Scientist: The target is a DUF2059 domain-containing protein from Betaproteobacteria, and the site on it is awkward. Greasy leucine, isoleucine, valine and methionine side chains lie between helices, but arginines and a lysine ring them. A binder must fill the greasy part and still satisfy all that positive charge. The binder here is a minibinder of 65 residues, two helices and a loop-rich tail.

Target sequence: MKQTATVIALTAFFLAGANPVHAEKSQETKEALAQRVLALWHIEDTAITMAQRPATSALLQARVALQGRVSAKKQEAALKSIVDNVQKYIDETTPIVKAESLRLKEPTLAPLLQQNFSEEELQQLIALFESPVKKKFEALVPQFERAFGEKVAENSRGEVDPRIAALSKEIGVKMRAAIMSP

Starting binder: MGPLSRFLLAIQGEANAIEAEIRREFDGDEAARRTEALERLHARIVRGIIEEADRRFGLTAADLQ

Colleague: Every structure and every outcome we discuss is computed, not measured, so real binding remains unknown. Each variant is compared with the running best, and replaces it only if it is predicted to be better. At first, the running best is the starting binder.

Scientist: Take Ala15→Val and Glu21→Phe on helix 1, with Leu64→Ser in the tail. What happens?

Colleague: The variant is predicted to be harmless, and the running best stays. Val15 gains contact with the target's Met175. Phe21 still covers Arg176 and Met180 but gives up Glu21's salt bridge to Arg176. Leu64 sits against Thr56, Leu59 and Leu60, and its backbone hydrogen-bonds to Arg63; Ser64 keeps only faint contact there. Perhaps the small gain at 15 offsets these losses, but the three mutations aren't separated.

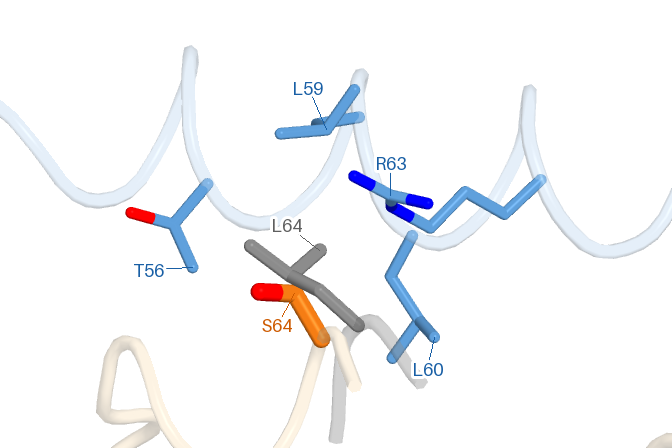
Close-up of Leu64→Ser with the target's Thr56, Leu59, Leu60 and Arg63; the old side chain is gray, the new one orange and the target's residues blue. Only one of the repeated predictions is pictured each time, with dashes for its possible hydrogen bonds; the description keeps to bonds found in a majority of the models.

Scientist: Next, Glu39→Thr on helix 2 and Leu59→Asn in the tail loop?

Colleague: Predicted affinity hardly moves, so the running best is unchanged. Residue 39 only grazes the target's Arg69, before and after. Leu59 rests on Thr56 and Ser57, while Asn59 has no steady contact. A polar side chain has little reason to replace a greasy one there, yet the loss appears cheap, which suggests that Leu59 contributes little.

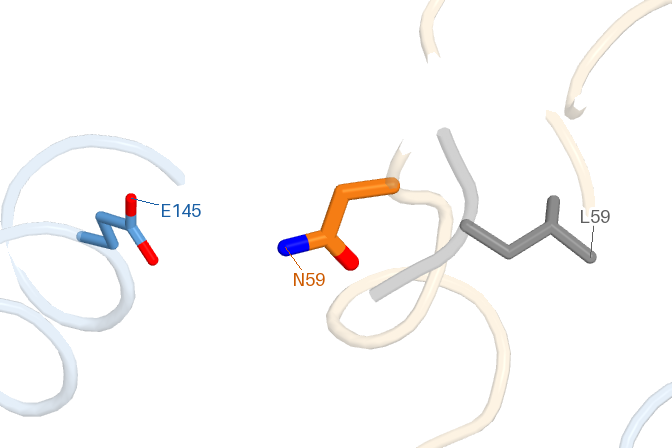
Close-up of Leu59→Asn, with the old binder laid onto the new pose and the target's Glu145 drawn.

Scientist: What about Pro3→Phe and Glu21→Asp on helix 1, plus Arg47→Lys on helix 2?

Colleague: Harmless again by prediction, with no replacement. Phe3 reaches the target's Ala153 and Val160, where Pro3 only brushes Ile164. Asp21 keeps the salt bridge to Arg176 but loses the broader contact with Arg176 and Met180, as a shorter acid might. Lys47 stays against Gln61, as Arg47 does. The new aromatic contact brings no visible benefit.

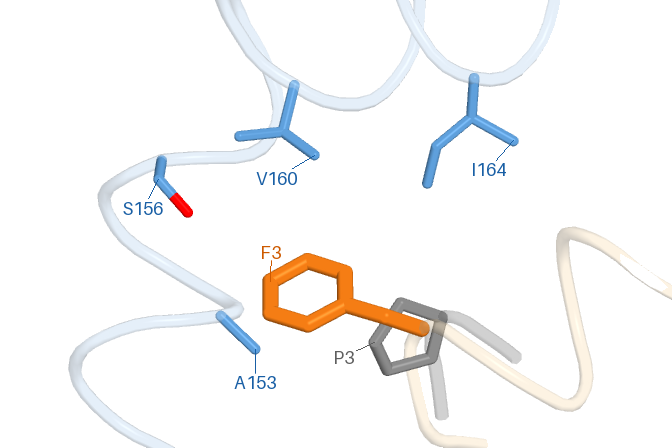
Close-up of Pro3→Phe with the target's Ala153, Ser156, Val160 and Ile164.

Scientist: Now Ile18→Tyr in the middle of helix 1, and Arg34→Ile at the start of helix 2?

Colleague: This one is predicted to be strongly harmful: predicted affinity falls far, and the running best stays. In that design, Ile18 nestles among Met175, Arg176 and Ile179, and the Arg34 side chain hydrogen-bonds to the backbone of Ile179 and Ser181. The variant has no reliable predicted placement, so its new contacts can't be read. A bulkier, more polar Tyr18 and the loss of Arg34's hydrogen bonds are both plausible causes, and nothing here separates them.

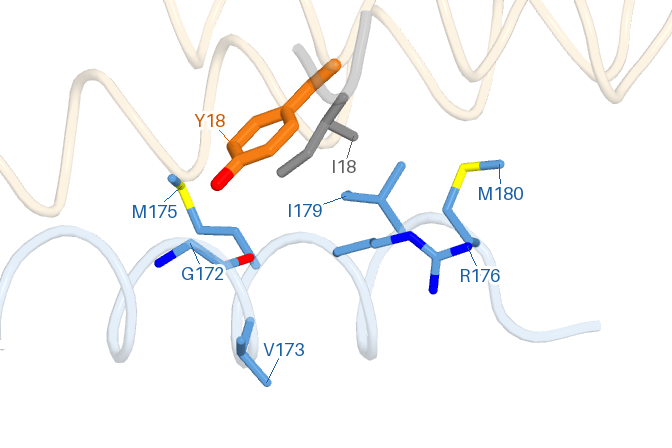
Close-up of Ile18→Tyr, with the variant laid onto the earlier design's pose and the target's Gly172, Val173, Met175, Arg176, Ile179 and Met180 drawn.

Scientist: And Ile45→Val with Glu51→Asn, both on helix 2?

Colleague: The pair is predicted to be harmless, and nothing is carried forward. Val45 keeps the target's Met175 but loses Ile171, which fits a side chain one carbon shorter. Asn51 gains a hydrogen bond to Ser57, where Glu51 has no steady contact. The two changes may roughly cancel.

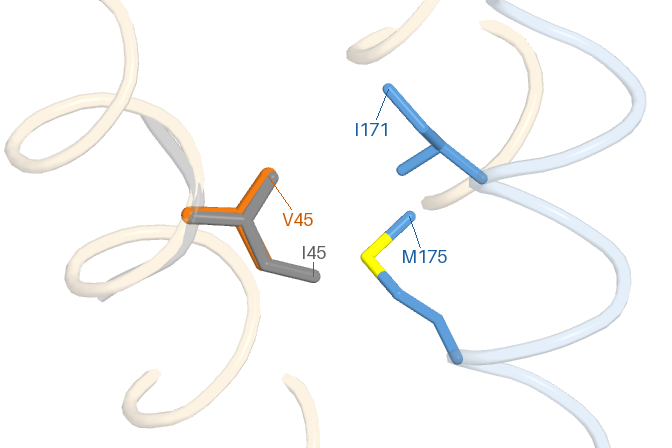
Close-up of Ile45→Val with the target's Ile171 and Met175.

Scientist: Suppose the tail becomes greasier, with Leu59→Phe and Asp63→Ile?

Colleague: Predicted affinity is about level, so the running best holds. Phe59 covers Arg53 and Thr56 instead of Thr56 and Ser57. Residue 63 makes only fleeting contact, with Leu60 before and Thr56 after. Elsewhere, Asn16 gains a hydrogen bond to Arg69, but Val46, Arg47 and Leu64 lose contacts. The extra greasy surface seems to rearrange the contacts rather than add to them.

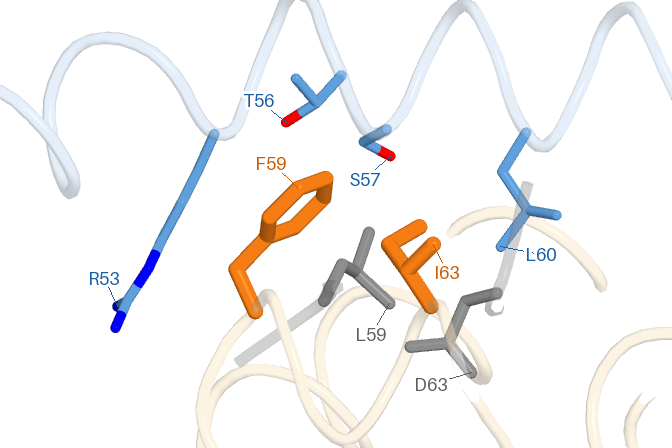
Close-up of Leu59→Phe and Asp63→Ile with the target's Arg53, Thr56, Ser57 and Leu60.

Scientist: Gln12→Tyr on helix 1 and Leu38→Trp on helix 2 both add large aromatics. What do they do?

Colleague: They are predicted to be harmful together, and the running best stays. Tyr12 does settle on the target's Val64, Ala65 and Arg69, where Gln12 just touches Val64 and Gln67. Trp38 holds Ile179 and adds Met175. However, Ile18 loses Ile179, Leu41 loses Met175 and Ile45 loses Ile171. The added bulk may disturb the greasy core, though the pair can't tell us which residue is to blame.

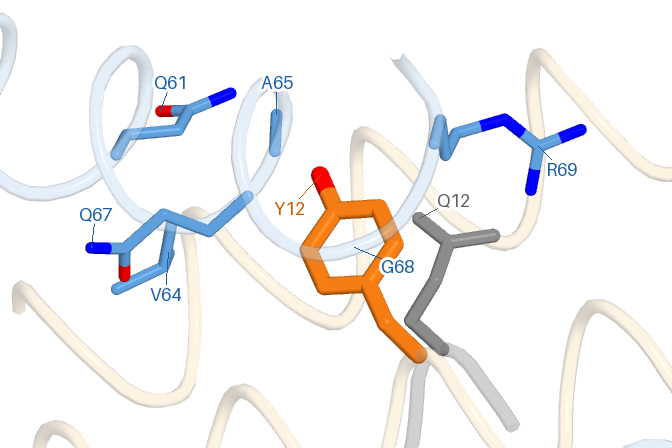
Close-up of Gln12→Tyr with the target's Gln61, Val64, Ala65, Gln67, Gly68 and Arg69.

Scientist: Ile11→Leu on helix 1 is a subtler change. It comes with Leu59→Met in the loop.

Colleague: Harmless, according to the prediction, and not adopted. Ile11 touches Ser168 and Ile171; Leu11 keeps Ile171 and swaps Ser168 for Met175. Met59 has only slight contact with Arg53, in place of Leu59's hold on Thr56 and Ser57. Leucine and isoleucine are the same size and equally greasy, so an even trade at 11 is reasonable.

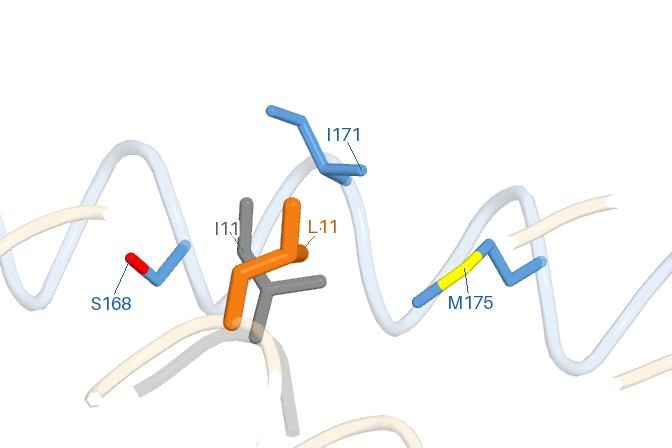
Close-up of Ile11→Leu with the target's Ser168, Ile171 and Met175.

Scientist: Glu39→Trp on helix 2, with Asp63→Ile in the tail?

Colleague: No meaningful change is predicted, and the running best remains. Trp39 lies against the target's Arg69, which Glu39 only skims, while Ile63 has no steady contact. Gln12 gains a hydrogen bond to the backbone of Val64, but Leu64 loses Thr56 and its backbone bond to Arg63. Gains near Arg69 may be paid for in the tail.

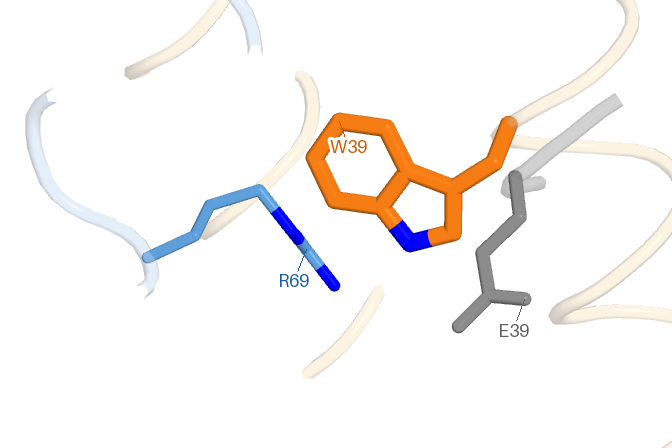
Close-up of Glu39→Trp with the target's Arg69.

Scientist: Then Arg34→Glu and Leu41→Phe, both on helix 2?

Colleague: The pair is predicted to be harmful, so it is dropped. Glu34 loses Arg34's hydrogen bonds to the backbone of Ile179 and Ser181. Phe41 keeps Met175 and Ile179 and adds Ala178, yet Ile18 and Ile22 lose Ile179, and Glu25 loses Met180. The lost hydrogen bonds are a likely part of the cost, but Phe41 may share it.

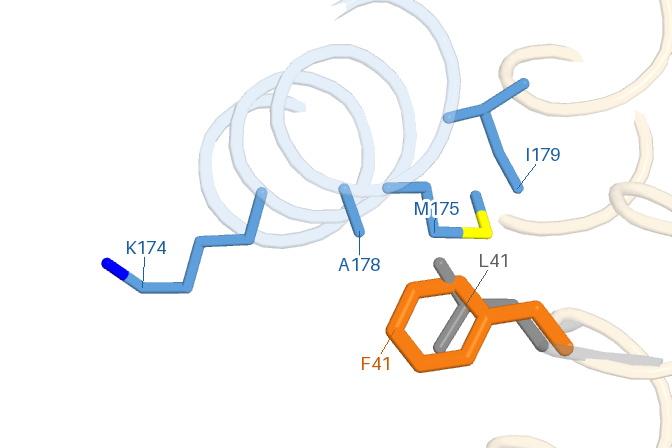
Close-up of Leu41→Phe with the target's Lys174, Met175, Ala178 and Ile179.

Scientist: Pro3→Phe returns, this time with Ala20→Asp on helix 1.

Colleague: Once more it is predicted to be harmless, and the running best stays. Phe3 again finds Ala153 and Val160. Residue 20 has no steady target contact as Ala or as Asp. Phe7 loses Ser168 and Leu9 loses Gln67, while Glu14 gains Ser168. Position 3 seems to lie at the margin, where even a large aromatic counts for little.

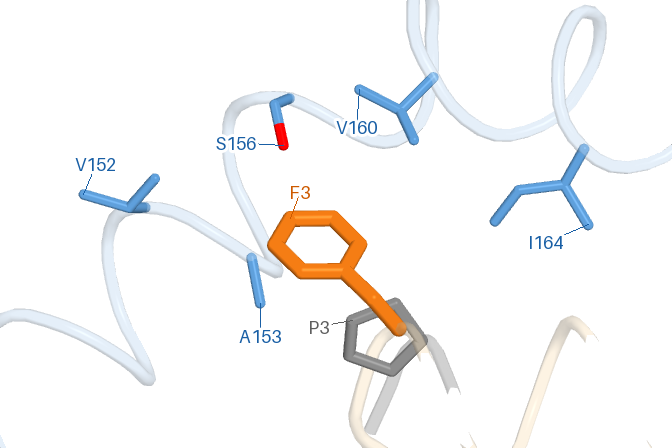
Close-up of Pro3→Phe with the target's Val152, Ala153, Ser156, Val160 and Ile164.

Scientist: Arg6→Tyr near the start of helix 1, and Gly58→Arg in the loop?

Colleague: Predicted affinity stays about the same, with no replacement. Arg6 forms a salt bridge with the target's Asp161 but sits close to the like-charged Arg157. Tyr6 gives up both and rests on Asp161 and Ile164. Arg58 now lies against Arg53, another like charge. At position 6, losing an attraction and a repulsion together may leave little net change.

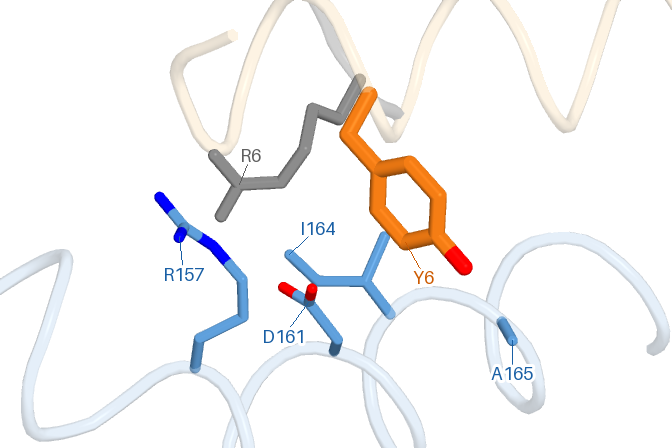
Close-up of Arg6→Tyr with the target's Arg157, Asp161, Ile164 and Ala165.

Scientist: Ile45→Phe and Glu51→Arg on helix 2?

Colleague: Also harmless in the prediction, and the running best stands. Phe45 touches the same Ile171 and Met175 as Ile45, and residue 51 has no steady contact either way. With Val45 tolerated earlier, the site seems to accept greasy side chains of several sizes here.

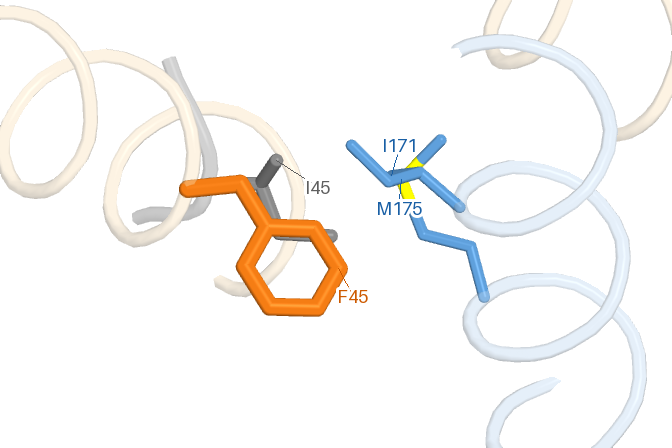
Close-up of Ile45→Phe with the target's Ile171 and Met175.

Scientist: Arg55→Leu at the end of helix 2, with Leu64→Ile and Gln65→Met in the tail?

Colleague: The prediction shows no real difference, so nothing changes hands. Ile64 keeps Thr56 and the backbone hydrogen bond to Arg63 but loses Leu59 and Leu60. Leu55 drops a faint contact with Arg53, and residue 65 just touches Arg63 in both designs. The contacts lost are modest, in keeping with the level result.

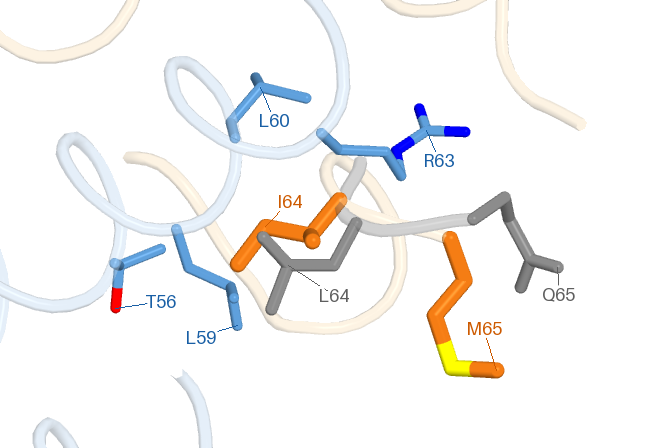
Close-up of Leu64→Ile and Gln65→Met with the target's Thr56, Leu59, Leu60 and Arg63.

Scientist: On helix 1, Phe7→Leu and Gln12→Arg?

Colleague: This pair is predicted to be helpful: predicted affinity rises, and the variant becomes the running best. Leu7 keeps Ile164, Leu167 and Ser168, losing only Ile171. Arg12 reaches Val64, Ala65 and Arg69, far more than Gln12 does. Its long chain may offer greasy contact that outweighs the like charge of Arg69, but the pair leaves the credit shared.

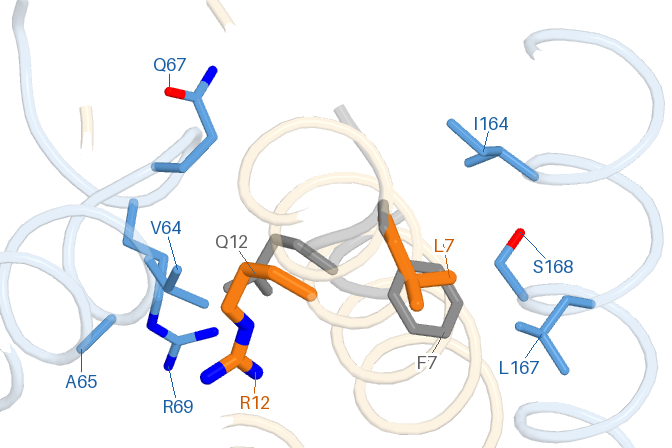
Close-up of Phe7→Leu and Gln12→Arg with the target's Val64, Ala65, Gln67, Arg69, Ile164, Leu167 and Ser168.

Scientist: Building on that, Glu19→Asp and Glu25→Arg on helix 1, with Leu64→Phe in the tail?

Colleague: Predicted affinity rises again, and this variant takes over as the running best. Phe64 holds Thr56 and Leu60, adds Arg53 and Ser57, and keeps the backbone hydrogen bond to Arg63. Asp19 loses Glu19's salt bridge to Arg69, and Arg25 stays on Met180 but comes close to the like-charged Arg176. Phe64's wider greasy contact is the likeliest help, though no variant isolates it.

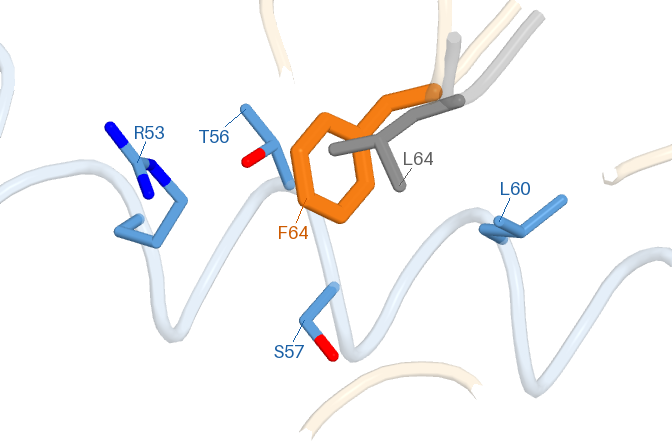
Close-up of Leu64→Phe with the target's Arg53, Thr56, Ser57 and Leu60.

Scientist: From there, Glu21→Arg on helix 1 and His42→Phe on helix 2?

Colleague: The variant is predicted to be helpful and becomes the running best. Phe42 settles on the target's Val64 and Ala65, where His42 only grazes Val64 and Met175. Arg21 swaps a salt bridge with Arg176 for a like charge, while still covering Arg176 and Met180. Arg12 gains a hydrogen bond to the backbone of Ala65, and Asn16 gains one to Arg69. The greasier Phe42 may help; the contacts don't explain why Arg21 is tolerated.

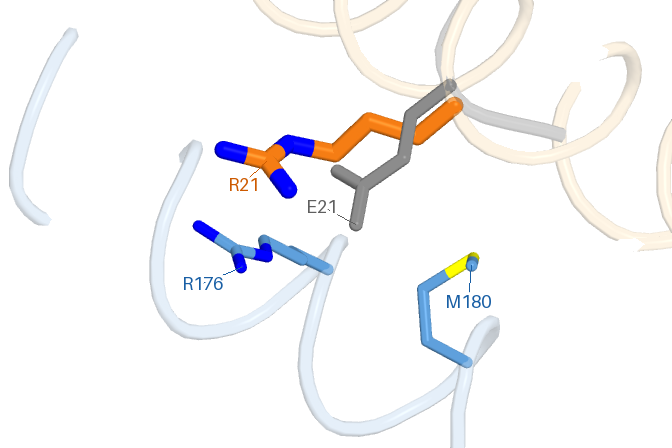
Close-up of Glu21→Arg with the target's Arg176 and Met180.

Scientist: Which design is the overall best, and how far is it from the start?

Colleague: It is that last variant, predicted to be far better than the starting binder. It carries Leu7, Arg12, Asp19, Arg21, Arg25, Phe42 and Phe64.

Final binder: MGPLSRLLLAIRGEANAIDARIRRRFDGDEAARRTEALERLFARIVRGIIEEADRRFGLTAADFQ

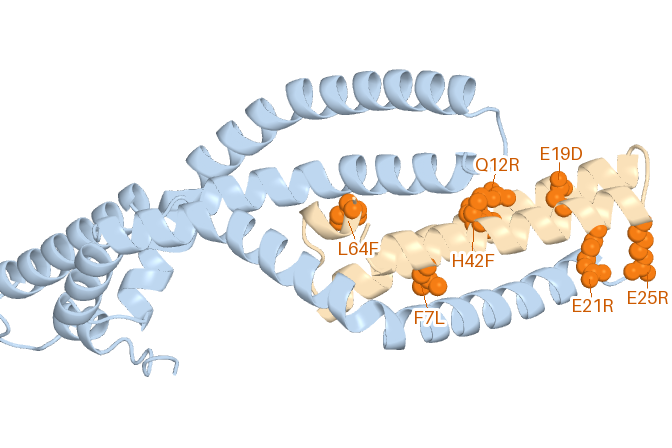
The whole final complex, with the target pale blue, the binder pale orange and the side chains that differ from the start shown as orange spheres.

Scientist: So what does this target want from a binder?

Colleague: The predictions favor a greasy core between the two helices. Positions 7, 8, 11, 18, 38, 41 and 45 meet the target's Leu60, Val64, Ile164, Leu167, Ile171, Met175 and Ile179. Leu or Ile suits most of them; 11 and 45 tolerate similar swaps, while Tyr18, Trp38 and Phe41 appear only in variants that lose.

Phe at 42 and 64 comes with gains, each alongside other mutations. At 64, Ser and Ile are merely tolerated.

Keep Arg34, whose side chain hydrogen-bonds to the target's backbone near the end of its chain. Both variants that remove it are predicted to be harmful, though each has a partner mutation. Asp54, paired with the target's Arg53, is sensible to retain but untested.

Around the target's Arg69 and Arg176, acids look natural, yet Arg at 12, 21 and 25 arrives in improved variants. Charge matching alone is therefore a poor guide here. Long side chains that also cover greasy neighbours may do well, but that remains an inference. Positions 3 and 59 matter little in these predictions. What to avoid is bulk forced into the core, or the loss of Arg34's hydrogen bonds.